# Fitting a nanobody to a Chryseobacterium DUF6876 protein

The surface covered by this nanobody centres on a patch of strands rich in isoleucine, bordered by short helices and loops that carry acidic and polar side chains. It belongs to a DUF6876 domain-containing protein from Chryseobacterium.

Target sequence: MTKRIKRRNSANELYDNYTFPQKLIQYRNGIHITEGIYDIVHNENFSQIIDIICRHKKNFEVEIWKFSRQHENRFTLMASNTLNIPFLKLENIEADFYFDDLILIKKNRLICLPIEENLY

Starting nanobody: QVQLQESGGGLVQAGGSLRLSCAVSGSISGFYSAGWYRQAPGKQREFVASIFLGEYTFYRDSVKGRFTISRDNAKNTVYLQMNSLKPEDTAVYYCNAKTTGPDGELESAPYWGQGTQVTVSS

A model of the two together, with the target as the first chain:
């Protein structure tokens, strides 16, 4: 059986059906998460990365967090403000994550998917 | 006071194209997030496409490859180019946006437009 080389799309492209505000889910450190984030944590082995984001001090009112594959099972986690000014870059994070990247929004005490940001 | 005005809707044959526009105006310096949603009679509103910071675009799977969201910062306008239209795309299309105030401060609550009708005949 030949392994098909799959295009490993952004997780944002698959997790795309969040069209109404829902009750937010309390997570950790006073941070709430959306249904989309909950699904990714539960389905995609993402709790390690969410925990890093939750523990990091607030730098801006709206923060863009991008988790991106470097190679194989090694990833970069980068955070910036809405003007693409970075304030954190962590490299060589080992993770068992299927997709090539995932973009998250942290604002106030909420973590959400970009598709959910327009709802809260 | 912020207003969103959709335009570009209408009647089109299946396989045709339309371009929707959503102009954002008022006491703002811009917008940083925008989306398109649609609602057919008797159905729930559903996500169509969104653009975040002008760089990140997201699409409902059923429109991927057919619809393109884009923005023109100089005009404070977001667009939805809809190609290869199908009768199931028939709906009222709504835009929303999150704006930056005149001071550059990010507003967290979205503003919504009033909608524009798109009708695709078979």
């Amino acid at each position: 059986m030949t392994k098909r080389i799959k295009r490993r799309n952004s997780a944002n492209e698959l997790y795309d059906n969040y069209t109404f505000p829902q009750k937010l889910i309390q997570y950790r450190n006073g941070i709430h998460i959306t249904e989309g984030i909950y699904d990714i944590v539960h389905n995609e082995n993402f709790s390690q990365i969410i925990d890093i984001i939750c523990r990091h001090k607030k730098n801006f009112e709206v923060e863009i967090w991008k988790f991106s594959r470097q190679h194989e099972n090694r990833f970069t986690l980068m955070a910036s403000n809405t003007l693409n000014i970075p304030f954190l870059k962590l490299e060589n994070i080992e993770a068992d994550f299927y997709f090539d990247d995932l973009i998250l929004i942290k604002k106030n005490r909420l973590i959400c998917l970009p598709i959910e940001e327009n709802l809260y | 006071q912020v207003q969103l005005q959709e335009s570009g809707g209408g009647l089109v044959q299946a396989g045709g194209s339309l371009r929707l526009s959503c102009a954002v105006s008022g006491s703002i310096s811009g917008f940083y997030s925008a989306g398109w949603y649609r609602q057919a009679p008797g159905k729930q509103r559903e996500f169509v496409a969104s653009i975040f910071l002008g760089e990140y675009t997201f699409y409902r799977d059923s429109v991927k490859g057919r619809f393109t969201i884009s923005r023109d910062n100089a005009k404070n306008t977001v667009y939805l180019q809809m190609n290869s239209l199908k009768p199931e795309d028939t709906a009222v299309y709504y835009c929303n946006a999150k704006t930056t105030g005149p001071d550059g401060e990010l507003e967290s609550a979205p503003y919504w437009g009033q909608g524009t009708q798109v009708t695709v005949s078979s």

Every structure and effect on binding described here was computed, not measured in an experiment. Numbering runs sequentially along each chain and follows no antibody scheme.

In the starting model, the binder's CDR2 lay across the target's Ile64, Ile103 and Ile105, while CDR1 and CDR3 met target Glu117 and Asn118. The framework reached target Thr19 and Phe20. Each trial was made from the best design so far, called the parent.

## Trial 1: Y32I/S33R/Y56W/F58N

Y32I/S33R/Y56W/F58N was predicted to impair binding and was dropped. In the parent, CDR1's Ser33 hydrogen-bonded to target Glu117 and Asn118, while CDR2's Tyr56 rested on target Ile103 and its Phe58 on target Asn12 and Pro114. The variant could not be placed reliably, so no single change can be blamed.

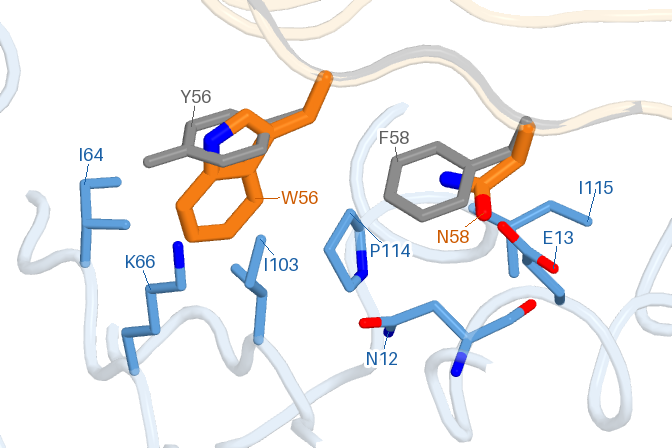
F58N and Y56W on the parent's pose near target Asn12, Ile103 and Pro114, with old side chains gray, new ones orange and target residues blue. Dashes in these pictures mark polar contacts in a single prediction; a bond that most other predictions lack is treated as absent in the text.

## Trial 2: F31I

F31I scored above the parent and was kept. Neither side chain at this CDR1 position held a steady contact with the target. Elsewhere, binder Arg45 gained a hydrogen bond to the backbone of target Thr19 while other contacts faded, so the benefit was probably indirect.

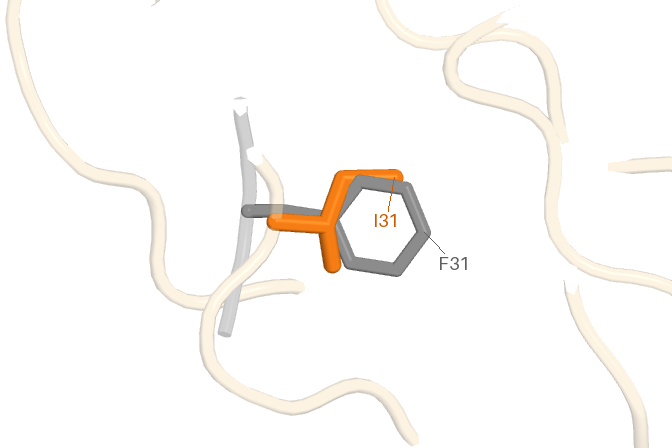
F31I on the new pose, with no target residue near enough to draw.

## Trial 3: L53M/N96Q

The L53M/N96Q variant was predicted to bind more weakly and was set aside. In CDR2, Met53 extended leucine's contact with target Thr82 to Ile64 and Asn84. In CDR3, Gln96 hydrogen-bonded to target Asn118, which asparagine had only grazed. However, the binder shifted and its Ser33 and Ala34 lost their bonds to Asn118, which may have outweighed the gains.

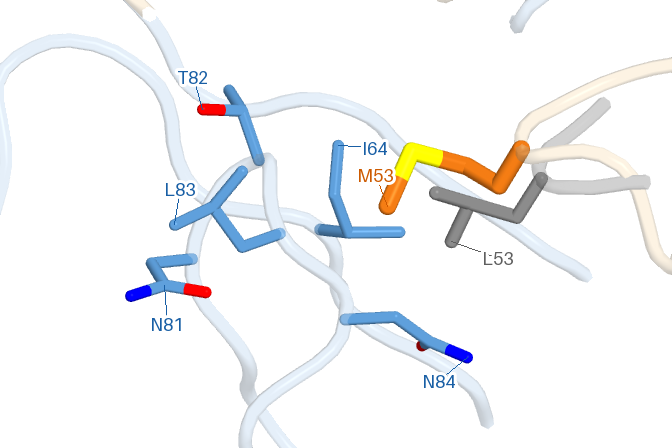
L53M on the new pose, beside target Ile64, Thr82 and Asn84.

## Trial 4: Y56D

Y56D was predicted to be strongly deleterious, and the parent stayed. CDR2's Tyr56 had been lying against target Ile64, and with aspartate no dependable pose emerged. In this parent, trading an aromatic ring for a short, charged group may have removed support that the loop needed.

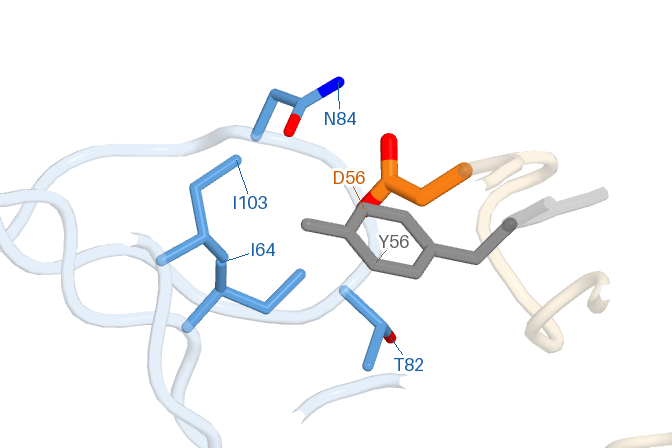
Y56D among target Ile64, Thr82, Asn84 and Ile103.

## Trial 5: P110S

P110S was predicted to be neutral and was not kept. CDR3's Pro110 had only brushed target Asn118 and Leu119, whereas serine hydrogen-bonded to the Asn118 backbone. A new hydrogen bond often does little more than replace one with water, which may have happened here.

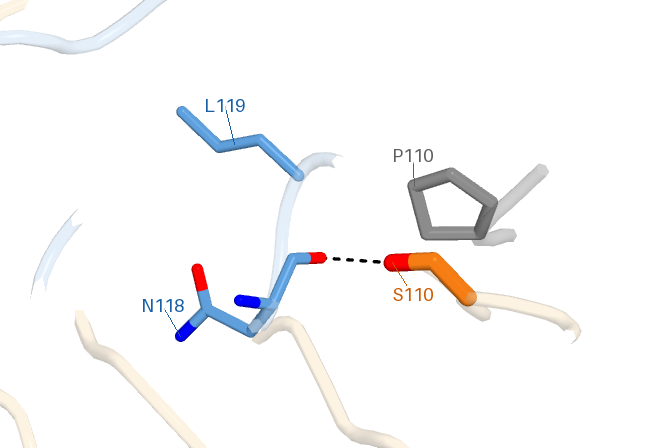
P110S next to target Asn118 and Leu119.

## Trial 6: K98N/T99V

Together, K98N/T99V in CDR3 were predicted to improve binding, giving a new parent. The binder's Lys98 had formed a salt bridge with target Glu117 and bonded to nearby backbone, but it also sat close to the target's positive Lys107. Asn98 instead hydrogen-bonded to target Asn118, and position 99 made no lasting contact in either form.

The pose shifted, bringing binder Tyr32 onto target Val62 and Thr82 and into a hydrogen bond with Glu117. Relief of repulsion and this reseating are both plausible contributors, though neither change was tested alone.

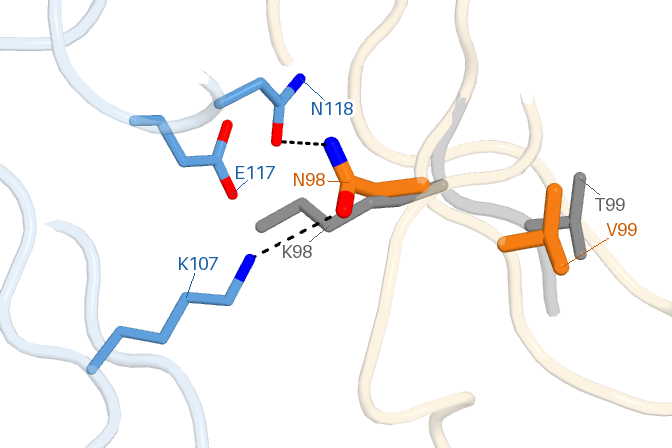
K98N and T99V on the new pose, with target Lys107, Glu117 and Asn118.

## Trial 7: F52L/Y56D/P110S

With F52L/Y56D/P110S, the nanobody was predicted to bind more tightly, and all three were carried forward. CDR2's Phe52 had pressed on target Ile105, Pro114 and Glu117, while leucine only skimmed the isoleucine patch. Binder Asp56 kept tyrosine's contact with target Ile103, and Ser110 touched target Asn118 more lightly than proline had.

Meanwhile, binder Tyr37 gained a hydrogen bond to Asn118 and binder Leu53 reached target Leu83, so smaller side chains may have let their neighbours settle. Y56D alone had scored far below an earlier parent, suggesting that its effect depends on its surroundings.

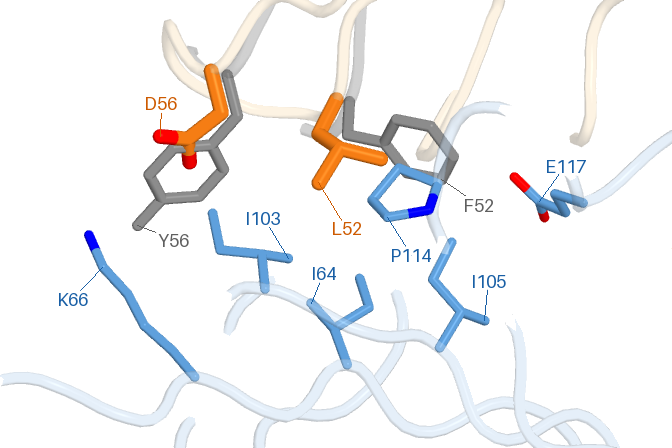
F52L and Y56D facing target Ile64, Lys66, Ile103 and Ile105.

## Trial 8: E107G

E107G scored level with the parent and was not adopted. CDR3's glutamate had made only glancing contact with target Glu61, and glycine did the same with target Thr82. The side chain apparently contributed little.

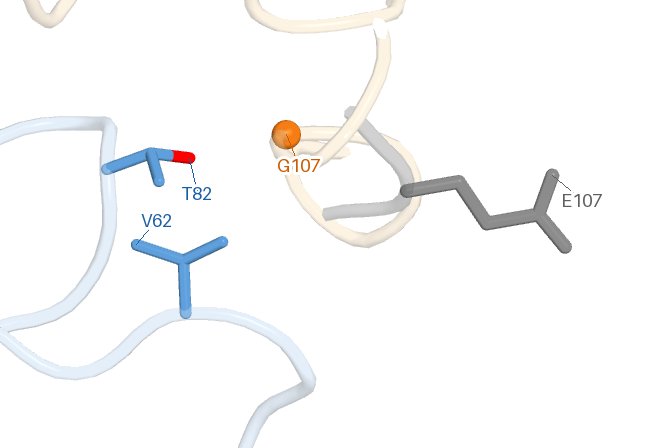
E107G on the new pose, near target Val62 and Thr82.

## Trial 9: L52A/L53K/F58M

The CDR2 combination L52A/L53K/F58M was predicted to impair binding severely and was discarded. Binder Leu52 had been only lightly engaged, but Leu53 had rested on target Leu83 and Asn84, and Phe58 on target Asn12, Ile103, Pro114 and Ile115. No reliable pose remained, perhaps because so much hydrophobic packing was disturbed at once.

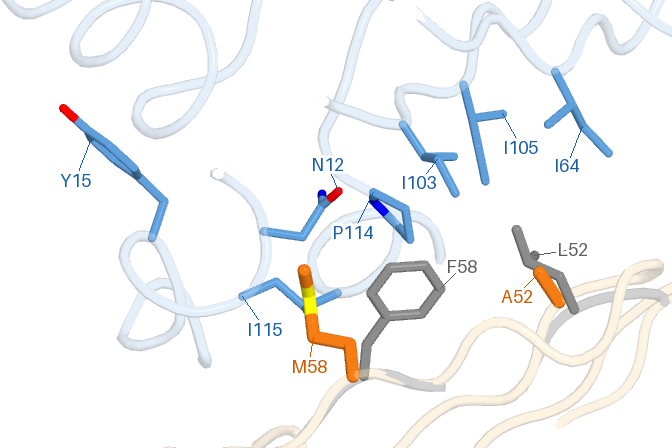
F58M and L52A on the parent's pose, with target Asn12, Ile103, Ile105 and Pro114.

## Trial 10: Y32F/N98H/S108N

Y32F/N98H/S108N scored far below the parent, which was retained. Phenylalanine lacks the hydroxyl that CDR1's Tyr32 could offer target Glu117, and histidine replaced the CDR3 amide bonded to target Asn118. Binder Ser108 had merely grazed target Glu61 and Val62. Disrupted hydrogen bonding is a reasonable guess, but the variant's placement was too uncertain to confirm it.

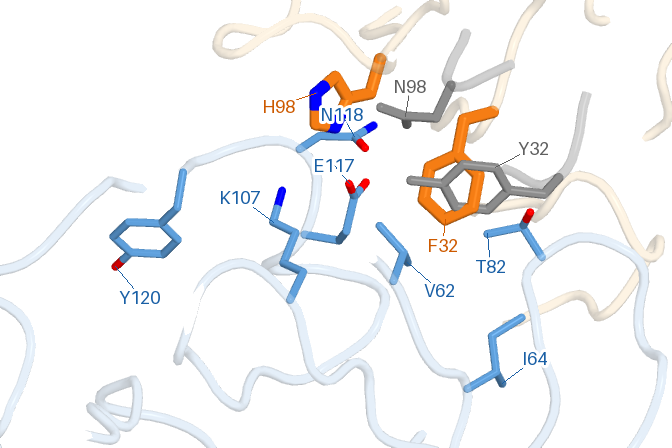
Y32F and N98H around target Val62, Thr82, Glu117 and Asn118.

## Trial 11: I28F/G101L/E107G/S108T

I28F/G101L/E107G/S108T was predicted to be beneficial and became the parent. Where CDR3's Ser108 had hardly reached the target, Thr108 hydrogen-bonded to target Glu61 through both backbone and side chain, and packed against Val62. Threonine's hydroxyl and methyl suit such a mixed polar and greasy edge.

Binder positions 28 and 101 had no steady contacts before or after, and position 107 remained marginal. The contacts point to S108T, although it was never isolated.

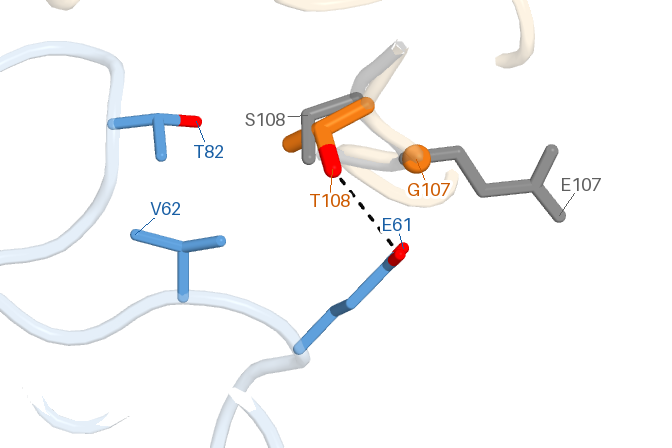
S108T and E107G alongside target Glu61, Val62 and Thr82.

## Trial 12: S33A/F58S/N96G

The S33A/F58S/N96G variant was predicted to bind much more weakly and went no further. It removed the side-chain groups through which binder Ser33 and Asn96 bonded to target Glu117 and Asn118, respectively. It also took the binder's Phe58 ring out of its seat by target Ile103 and Pro114. Any of these losses might explain why no convincing pose was found.

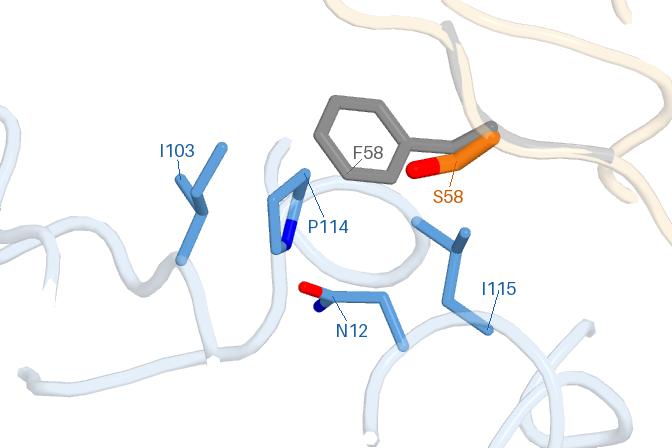
F58S on the parent's pose, amid target Asn12, Ile103, Pro114 and Ile115.

## Trial 13: L53D

On its own, L53D was predicted to impair binding greatly, so leucine stayed. This CDR2 side chain had leaned on target Leu83 and Asn84, and the aspartate variant had no trustworthy placement. Since the two residues are similar in shape, the likely problem was putting a charge against a nonpolar neighbour.

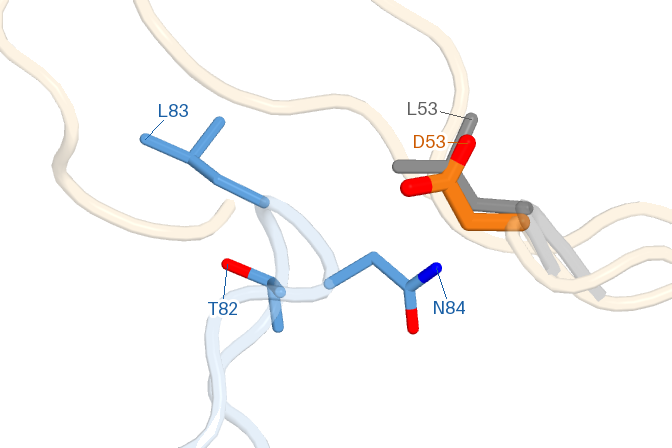
L53D on the parent's pose, by target Thr82, Leu83 and Asn84.

## Trial 14: S33G/S50R/Y59G

S33G/S50R/Y59G left predicted binding about unchanged and was not kept. CDR1 lost Ser33's hydrogen bond to target Glu117. In CDR2, where Ser50 had scarcely met target Pro114, arginine bonded to that residue's backbone and formed a salt bridge with Glu117. Binder position 59 stayed at the fringe of target Asp16. The gain and loss may have cancelled.

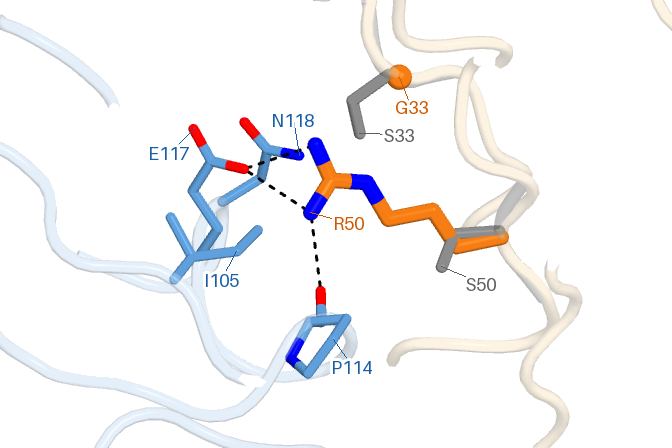
S50R and S33G with target Ile105, Pro114, Glu117 and Asn118.

## Trial 15: N96L/N98E/S110H

In CDR3, N96L/N98E/S110H was predicted to be highly deleterious and was rejected. Both binder asparagines had hydrogen-bonded to target Asn118, which Ser110 touched only faintly. Neither leucine nor charged glutamate can donate a side-chain hydrogen bond, and glutamate might also repel target Glu117. These remain inferences, since the variant found no clear pose.

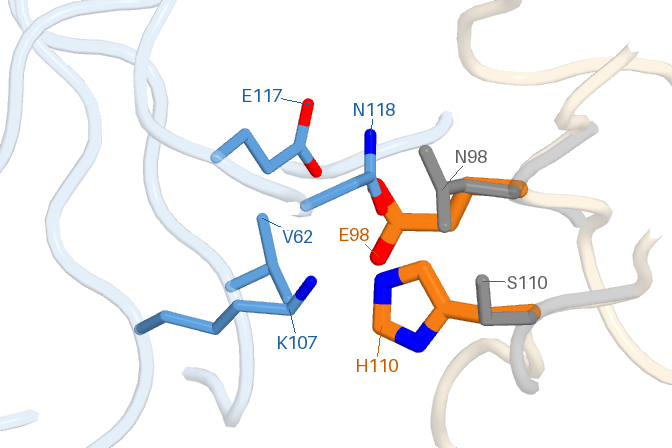
N98E and S110H on the parent's pose, near target Lys107, Glu117 and Asn118.

## Trial 16: S33N

S33N was predicted to be neutral, leaving the parent in place. Asparagine preserved this CDR1 position's hydrogen bond to target Glu117, so either small polar side chain seemed adequate. Added contacts from binder Tyr32 and Asn98 to the same glutamate brought no evident advantage.

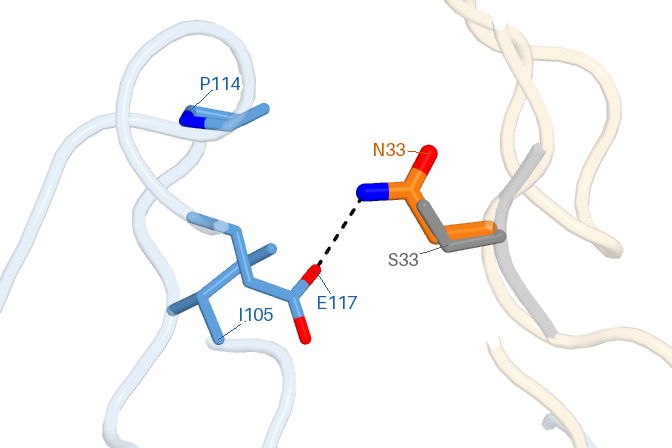
S33N beside target Ile105, Pro114 and Glu117.

## Trial 17: L53K/D56T/F58M

L53K/D56T/F58M scored far below the parent and was abandoned. The parent's CDR2 had combined the packing of Leu53 and Phe58 with a salt bridge from Asp56 to target Lys66. The variant docked differently, with Lys53 pairing with target Glu44, Thr56 brushing target Asp39 and Asn43, and Met58 lying on target Asn17 and Tyr18. These new contacts apparently could not replace the original fit.

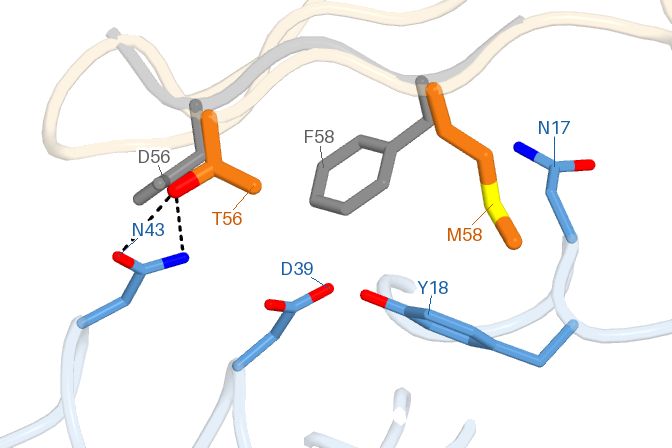
F58M and D56T on the new pose, with target Asn17, Tyr18, Asp39 and Asn43.

## Trial 18: Y32L/G54Y/Y59R

Much weaker binding was predicted for Y32L/G54Y/Y59R, and the parent stood. CDR1 gave up the tyrosine that linked target Val62, Thr82 and Glu117. CDR2's Gly54 and Tyr59 had made only passing contact with target Asn84 and Asp16, respectively, though replacing a glycine can strain a loop. With no reliable pose, these possible causes could not be separated.

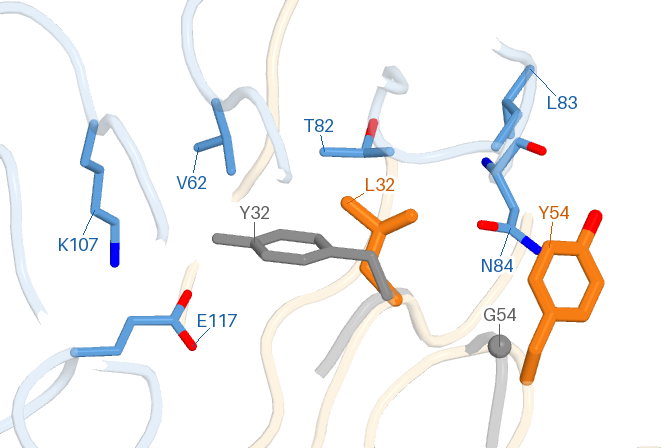
Y32L and G54Y on the parent's pose, near target Val62, Thr82, Asn84 and Glu117.

## The resulting design

The best design came from trial 11 and was predicted to bind far more tightly than the start, with a confidently modelled interface. It carried I28F/F31I/F52L/Y56D/K98N/T99V/G101L/E107G/S108T/P110S.

Final sequence: QVQLQESGGGLVQAGGSLRLSCAVSGSFSGIYSAGWYRQAPGKQREFVASILLGEDTFYRDSVKGRFTISRDNAKNTVYLQMNSLKPEDTAVYYCNANVTLPDGELGTASYWGQGTQVTVSS

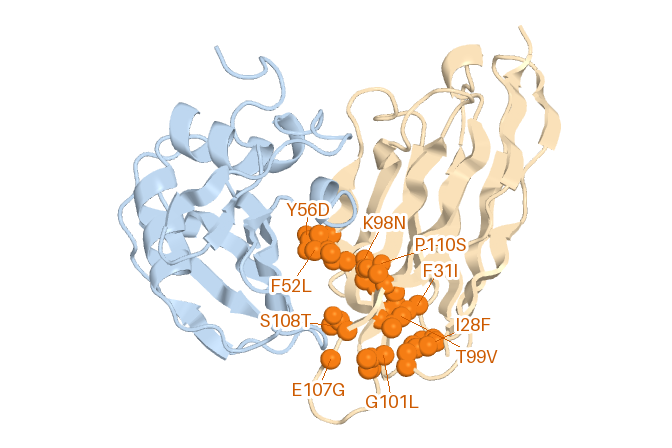
The whole final complex, with the target pale blue, the binder pale orange and side chains that differ from the start as orange spheres.

## What this target wants from a binder

The predictions favor hydrophobic anchors in CDR2: leucine at 53 against target Leu83, and phenylalanine at 58 against target Ile103, Pro114 and Ile115. The evidence is most direct for Leu53, since Phe58 was only ever replaced alongside other changes. Between them, binder Asp56 can pair with target Lys66, but it was accepted only in combination and in a later parent.

Around target Glu117 and Asn118, they favor mostly neutral hydrogen-bonding groups: binder Tyr32, Tyr37, Asn96 and Asn98, with serine or asparagine at 33. Along the neighbouring edge, the final model places binder Thr108 on target Glu61 and Val62, and binder Thr100 and Leu106 on the loop around target Leu83. The framework contributes too, with Phe47 on target Thr19 and Lys64 paired with target Asp16.

The predictions argue against a charge at binder position 53, and against combinations that replace Phe58, Tyr32 or the asparagines facing target Asn118. They favor keeping those anchors together over adding contacts, because a new hydrogen bond or salt bridge often brought no computed gain.